# Nanobody replacements against an Alicyclobacillus DUF1934 domain-containing protein

Target: MFWLSDNEHNRQAQTCGLSWERYTEGSGDAEVERIPAAVWRQRGRAHYVSYEEPVSDKTGDVRTTLKIEADALTWIRHGLVTWTHTFRAGEEHTSRMLVGGQAMEITTSTKRLEIDVTGHGGRVFMEYDMIMGGDPQRIRLTLRFEQGECHEAHE

Starting nanobody, numbered sequentially: EVQLAESGGGLVEPGGSLRLSCAASGRSLMVFLMGWGRQAPGKQRELVATITDEGKTDYVDSVKGRFTISRDNAKNTVYLQMNSLKPEDTAVYYCNAFVFSPSGRFYLSWGQGTQVTVSS

In silico complex, binder last:
């Protein structure tokens, strides 16, 4: 099967539910985070999921976009935090995060990246080592997003 | 979550000084970066000064040379010494703490604020 269109088959922004499940090796439990009103958009082969980052006890100061490609996930943050960082299996990536006039260098070593996107939503699983000025920490993340039609009808 | 408690605000004449303090307490999350922001009436909140756990500081241009941020890591407390105060410095001053987790989650906490008023 091939897709004939480019921009004509690009989807207008649509509301989706998004959930993160995050596990830091050595911790007892996974952290689960739900974002009920993310915005999903497709441009060509790339998918973009955007939301306000729940980074404080007050909303607002950071907007996050997840760029999802066939073999990569890119975190894009703007606002109080400015940071773009890409994950690809088998790849080490270094980027700079800017917060309040201060820069911090972030390095990841991505061990696994599994991406499945359909017409109704997607799943991204990744496992990586995070290095930021200390001992590496192993992280496993599962991201799910799905097109909402009715909250009571789907979970 | 990190809870933040500010103190030291008040009313002062132009040219005067105030010292703000902010103690961080609560969860065992690592607090990488602490700072102060301010919000004047009708304006957006702006960051004023930041300090890392290693003591590296940064300031917005309008306060350089007048304000000094310092930090006591043992007490998780940050201070803002404000000298040569101007009416334009009138604002609610908020302490903040930035935590970045290896799982890619960024946590930013703001205090409730302390009023600084500079008027003749």
């Amino acid at each position: 099967m091939f897709w004939l269109s480019d921009n004509e088959h690009n989807r207008q922004a649509q509301t989706c539910g998004l959930s993160w499940e995050r596990y830091t090796e050595g911790s007892g439990d996974a952290e689960v985070e739900r974002i009920p009103a993310a915005v999903w958009r497709q441009r060509g082969r790339a998918h973009y999921v955007s939301y306000e980052e729940p980074v404080s006890d007050k909303t607002g100061d950071v907007r996050t976009t997840l760029k999802i490609e066939a073999d990569a996930l890119t975190w894009i943050r703007h606002g109080l935090v400015t940071w773009t960082h890409t994950f690809r299996a088998g790849e080490e990536h270094t980027s700079r995060m800017l917060v309040g006039g201060q820069a911090m260098e972030i390095t990841t070593s991505t061990k696994r990246l599994e991406i499945d996107v359909t017409g109704h939503g997607g799943r991204v699983f990744m496992e990586y080592d995070m290095i930021m000025g200390g001992d590496p920490q192993r992280i496993r993340l599962t991201l799910r997003f799905e097109q909402g039609e009715c909250h009571e009808a789907h979970e | 979550e990190v809870q933040l408690a500010e103190s030291g605000g008040g009313l002062v004449e132009p040219g005067g000084s105030l010292r703000l303090s902010c103690a961080a307490s609560g969860r065992s999350l690592m607090v990488f970066l602490m700072g102060w922001g301010r919000q004047a009436p009708g304006k957006q909140r702006e960051l004023v000064a930041t300090i890392t756990d290693e003591g590296k500081t940064d300031y917005v241009d309008s306060v350089k040379g007048r304000f000094t941020i310092s930090r006591d890591n043992a007490k998780n407390t940050v201070y803002l010494q404000m000298n040569s105060l101007k009416p334009e410095d009138t604002a609610v001053y908020y302490c903040n703490a930035f935590v970045f987790s290896p799982s890619g989650r960024f946590y930013l906490s703001w205090g409730q604020g302390t009023q600084v008023t500079v008027s003749s």

All structures, and all gains, losses and ties in affinity, were computed rather than measured.

## The CDR3 loop and its surroundings

The predicted effect of G104D+F106L+Y107M on affinity was detrimental. In the starting design, which served as the template, CDR3's Gly104 hydrogen-bonded through its backbone to target Arg77, Phe106 lay against target Val81, and Tyr107 grazed target Val55. The variant could not be placed reliably, leaving the cause open.

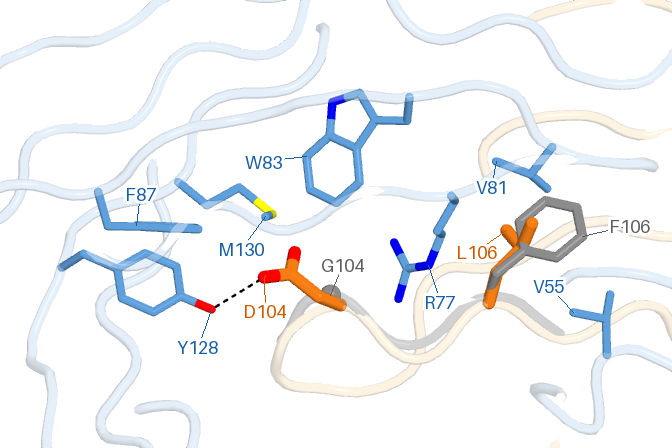
F106L and G104D near target Arg77, Val81 and Trp83, with old side chains gray, new ones orange and target residues blue. In every panel, a dashed line is a polar contact in that particular model; some don't hold up in repeat predictions, and the text doesn't count them.

With F98A+F100P+G104Q installed, the nanobody was predicted to be a far inferior binder. In CDR3, Phe98 had covered target Leu80 and Val99, while Phe100 nestled among target Trp83, Met97, Ile106, Met130 and Met132. No dependable pose emerged, plausibly because both rings were gone.

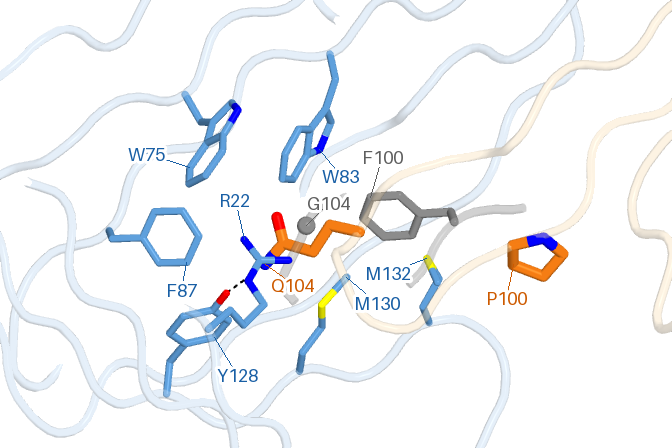
G104Q and F100P near target Trp83, Met130 and Met132.

With P102I+S103G in place, modelled binding was weaker than the template's. At the CDR3 tip, Pro102 and Ser103 had made backbone hydrogen bonds to target Tyr128 and Arg22, respectively, and both touched target Ile139. The variant's placement was too uncertain to interpret.

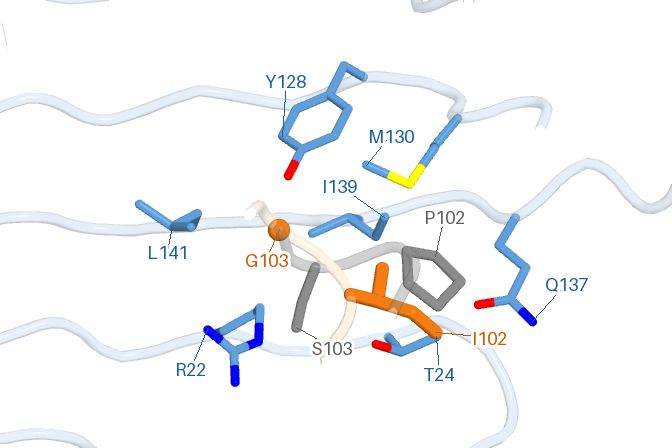
P102I and S103G near target Arg22, Tyr128 and Ile139.

According to the model, F32Y+Y107V decreased binding. The pose shifted: CDR1's ring at 32 moved from target Met104 to Met132, Val107 found no lasting partner, and binder Phe100 left target Met97 and Ile106. Loosening that hydrophobic cluster may explain the decline.

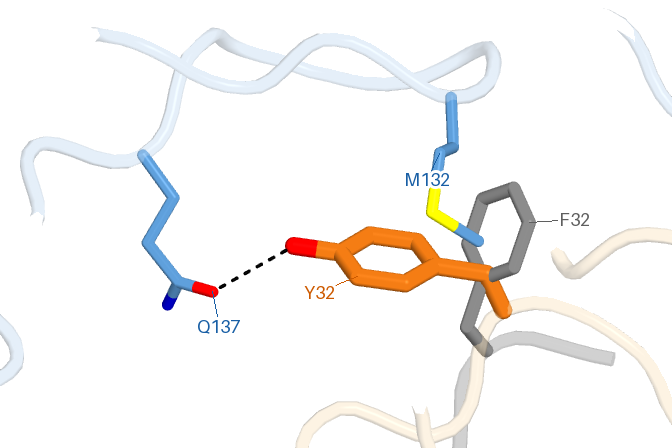
F32Y near target Met132 and Gln137, with the old binder laid onto the new pose.

As a result of S101N+S103Q+G104S, predicted affinity was lost. CDR3's Ser101 had lacked a consistent partner, whereas Ser103 and Gly104 bonded to target Arg22 and Arg77. With no trustworthy pose, an altered loop shape remained only a guess.

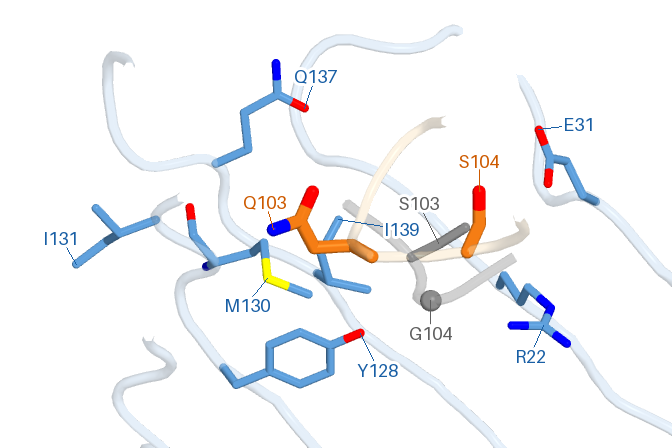
S103Q and G104S near target Arg22 and Tyr128, with the variant laid onto the earlier pose.

## CDR2 and the target's charged and aromatic residues

The D58N+S103D variant's computed affinity was higher, making it the template. CDR2's Asn58, like the aspartate before it, only brushed target Gly100 through Gln102. Asp103 kept the backbone bond to target Arg22 but left Ile139. Its negative charge may have suited the arginine, despite target Glu31 nearby.

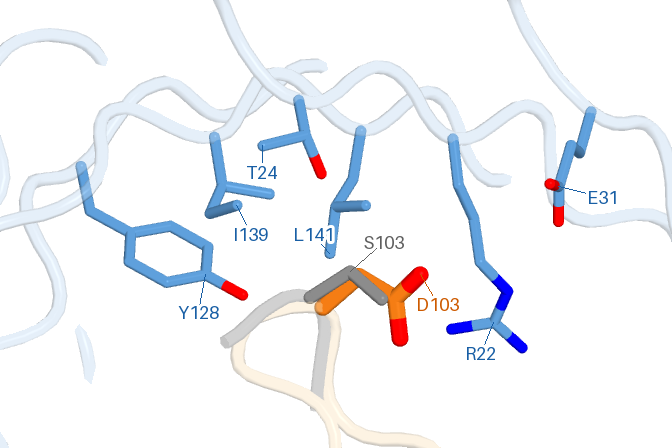
S103D near target Arg22, Glu31 and Ile139.

Essentially no effect on affinity was expected from G104Q+F106I, and the template stayed. Gln104 retained the bond to target Arg77, reached Trp75 and Trp83, and hydrogen-bonded to Tyr128. Ile106 traded target Val81 for Val62. Position 104 evidently had room for a side chain, although the pair brought no net gain.

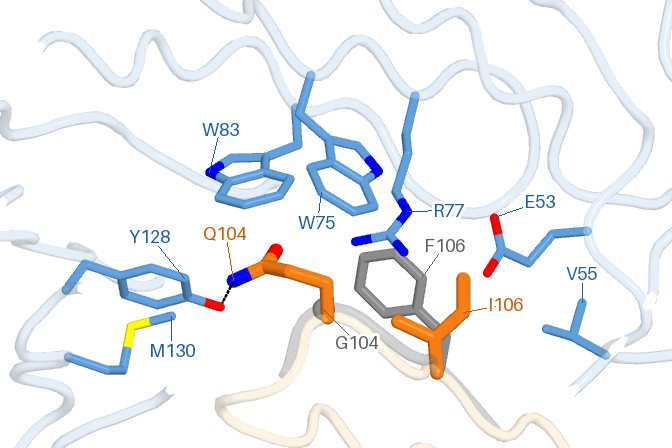
F106I and G104Q near target Val55, Trp75, Trp83 and Tyr128.

## The face around target Val99 and Gln102

Installing L33A+T52F+F98V gave a far inferior binder in the prediction. CDR1's Leu33 had rested on target Val99 and Gln102, and CDR2's Thr52 on Gln102. In a shifted pose, Ala33 had no stable contact, Phe52 met target Leu80, and Val98 gave up target Val81, Met97 and Val99. The smaller side chains probably left this nonpolar patch underfilled.

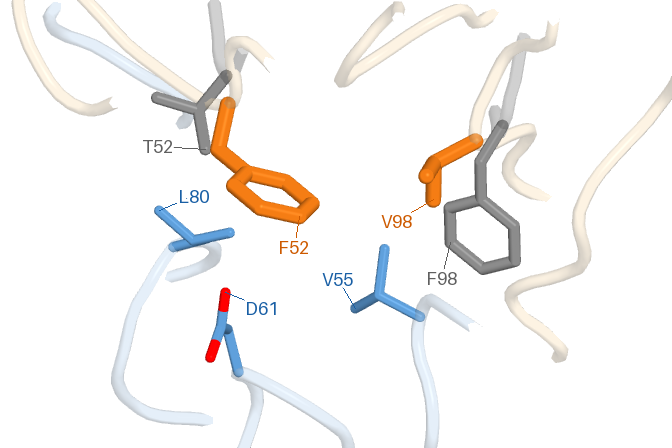
T52F and F98V near target Val55 and Leu80, with the old binder laid onto the new pose.

With L33A+F98Y+F100Y in place, predicted binding was much weaker, and no credible pose was found. Besides shortening Leu33, these replacements added hydroxyls to rings that had faced largely hydrophobic target residues, where polar groups can be costly to bury.

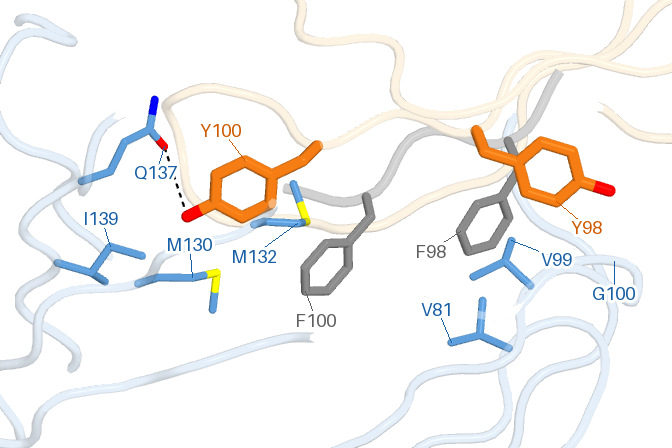
F100Y and F98Y near target Val99, Met130 and Met132.

In the model, T50S+R105A decreased binding sharply. CDR2's Ser50 preserved threonine's hydrogen bonds to target Gly100 and Gln102 but lost its packing against Gly100. CDR3's Ala105 surrendered arginine's salt bridge to target Glu31, and binder Pro102 lost its bond to target Tyr128. Either replacement could have contributed.

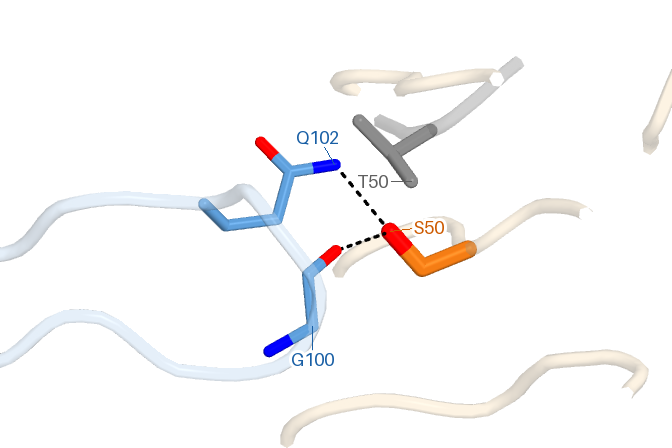
T50S near target Gly100 and Gln102.

T50K+F100R cost a great deal of predicted affinity. Long, positive side chains replaced the compact hydrogen-bonding Thr50 and the hydrophobic Phe100. The pose was unresolved, but a charge among the target's methionines was a plausible liability.

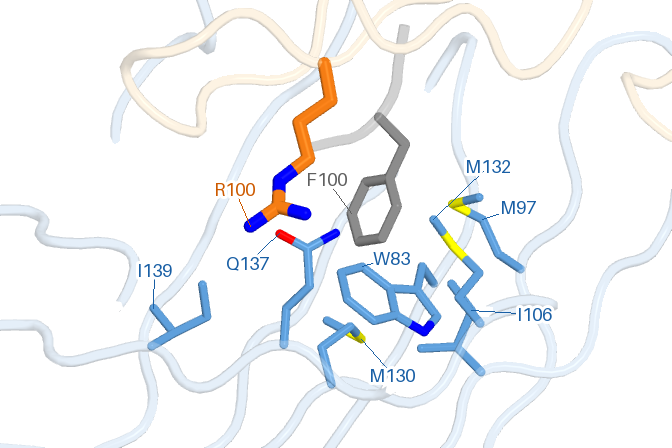
F100R near target Trp83, Met97 and Met130, with the variant laid onto the earlier pose.

## CDR3 beside target Trp75 and Glu33

The L29E+G104M+Y107R variant's modelled affinity exceeded the template's, and it was carried forward. CDR1 position 29 made no lasting contact either way. Met104 kept the backbone bond to target Arg77 and settled against Trp75, Trp83 and Phe87, aromatics suited to its flexible, nonpolar chain. Arg107 and Arg105 formed salt bridges with target Glu33, and Asp103 with target Arg22. Packing and charge pairing may both have helped.

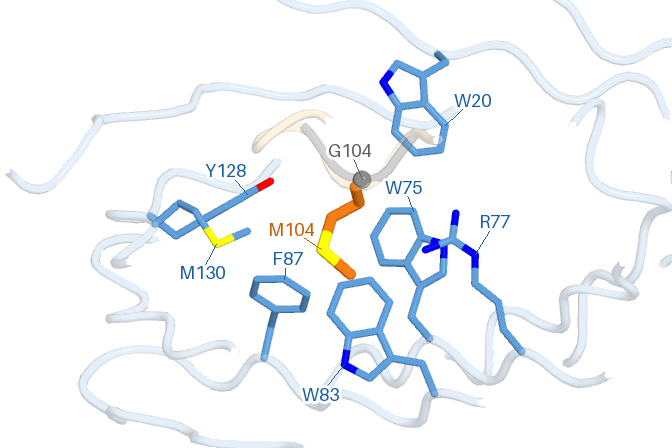
G104M near target Trp75, Trp83 and Phe87.

The expected effect of K56D+P102G was beneficial, and this variant became the template. CDR2's Asp56 retained the backbone bond to target Gln102. Gly102 kept its bond to target Tyr128 but shed proline's contacts with Met130, Gln137 and Ile139. Binder Phe106 now reached target Trp83 and Met97, so a more flexible loop may have seated differently.

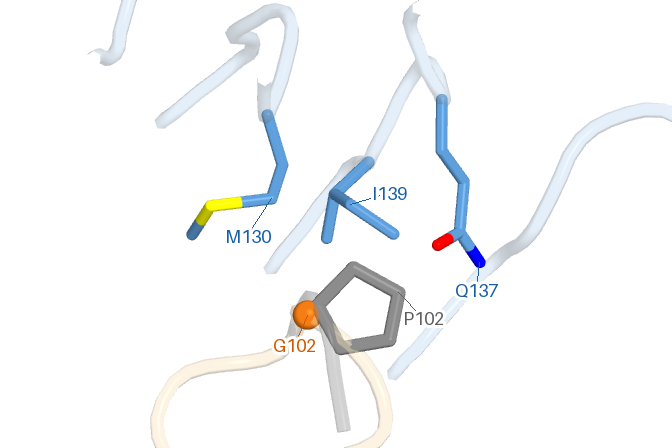
P102G near target Met130, Gln137 and Ile139.

With T50S+R105H installed, the nanobody was modelled as an inferior binder. Ser50 again kept its hydrogen bonds while losing packing on target Gly100. His105 still touched target Trp20 and Glu33 but formed no salt bridge, as would be expected of a shorter, mostly uncharged side chain.

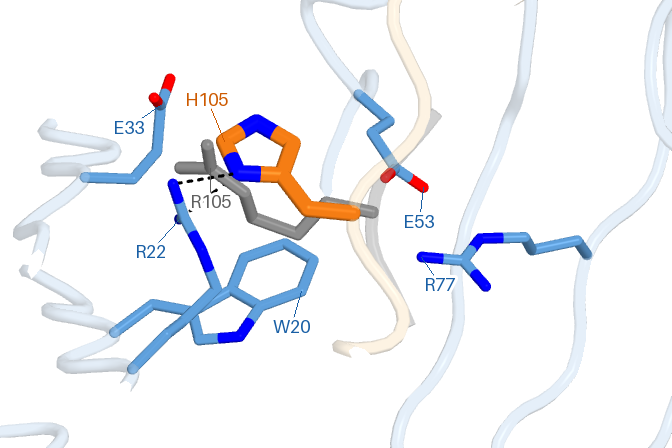
R105H near target Trp20 and Glu33.

With F98E+R105T+R107K in place, computed binding was far weaker. The pose moved, and Glu98 paired with target Arg77 instead of covering Val99. Thr105 lay against target Trp75 and Met130, and Lys107 merely skimmed target Arg77. The new salt bridge apparently could not offset losing the ring and the arginines' links to target Glu33.

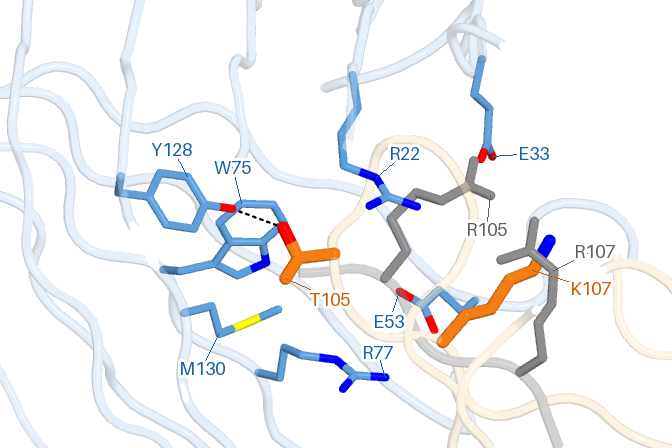
R105T and R107K near target Glu33, Trp75 and Arg77.

## The surface around target Val81

According to the model, N58D+F106Y greatly decreased binding. Asp58 loosened the contact with target Gly101. Tyr106 left target Trp83 and Met97 for Glu53 and Val62, while binder Arg107 lost its bridge to target Glu33. The hydroxyl may have drawn the ring toward more polar surroundings, although the reversal at 58 could also have mattered.

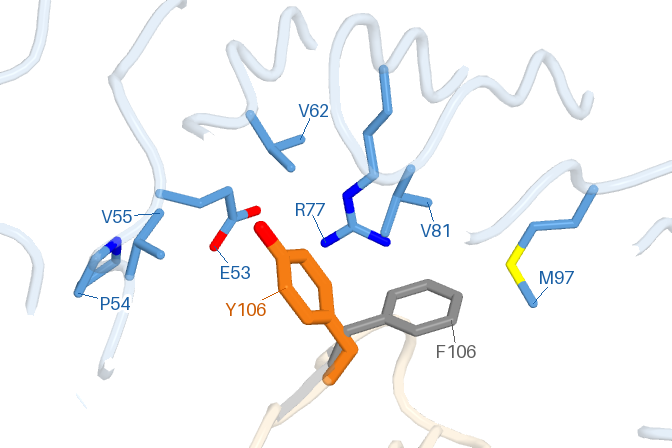
F106Y near target Glu53, Val62, Val81 and Met97.

As a result of M30G+D56F+F106V, predicted affinity was gained, and the variant became the template. CDR1 position 30 still had no regular partner, and Phe56 kept the backbone bond to target Gln102. Val106 held target Val81 and Met97 while releasing Arg77 and Trp83. Binder Phe100 gained target Met97 and binder Met104 gained target His85, suggesting that valine left its neighbours room.

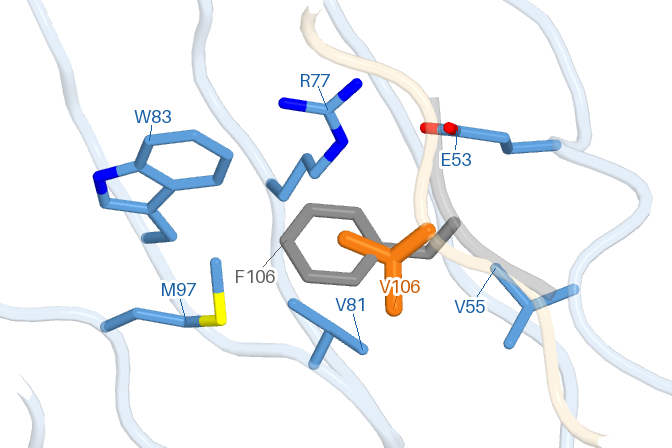
F106V near target Val81, Trp83 and Met97.

The L33Y+T52Y+V106R variant's predicted affinity was far lower, with no reliable pose. Bulky rings may have crowded target Val99 and Gln102, where Leu33 and Thr52 had fitted, and arginine brought charge to a position facing nonpolar target Val81 and Met97.

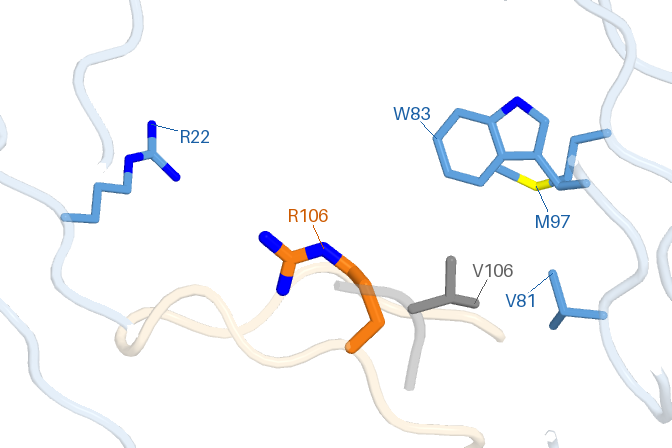
V106R near target Val81 and Met97, with the variant laid onto the earlier pose.

## What the target wants

The best design, confidently modelled and predicted to bind far better than the start, carried L29E+M30G+K56F+D58N+P102G+S103D+G104M+F106V+Y107R.

Final sequence: EVQLAESGGGLVEPGGSLRLSCAASGRSEGVFLMGWGRQAPGKQRELVATITDEGFTNYVDSVKGRFTISRDNAKNTVYLQMNSLKPEDTAVYYCNAFVFSGDMRVRLSWGQGTQVTVSS

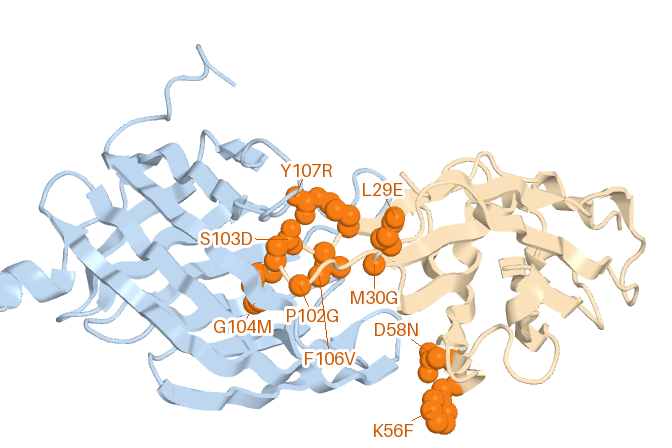
The final complex, with the target pale blue, the binder pale orange and side chains differing from the start as orange spheres.

Because replacements came in groups, individual credit remained an inference. The predictions favored a hydrophobic centre on the binder: Phe32, Leu33 and Phe98 over target Val99, Phe100 among the target's methionines, Met104 against its aromatics, and a compact Val106 beside its Val81.

Around that centre, they favored complementary charges, with Asp103 facing target Arg22, and Arg105 and Arg107 facing target Glu31, Glu33 and Glu53. Small Thr50 and Thr52, together with Asn58, suited the target's Gly100 to Gln102 stretch. Positions 56 and 102 bonded through their backbones and tolerated very different side chains.

The predictions argued against replacing Leu33, Thr50, Phe98, Phe100 or Arg105, and against a hydroxyl or charge at 106, since every variant containing such a replacement fared worse than its template.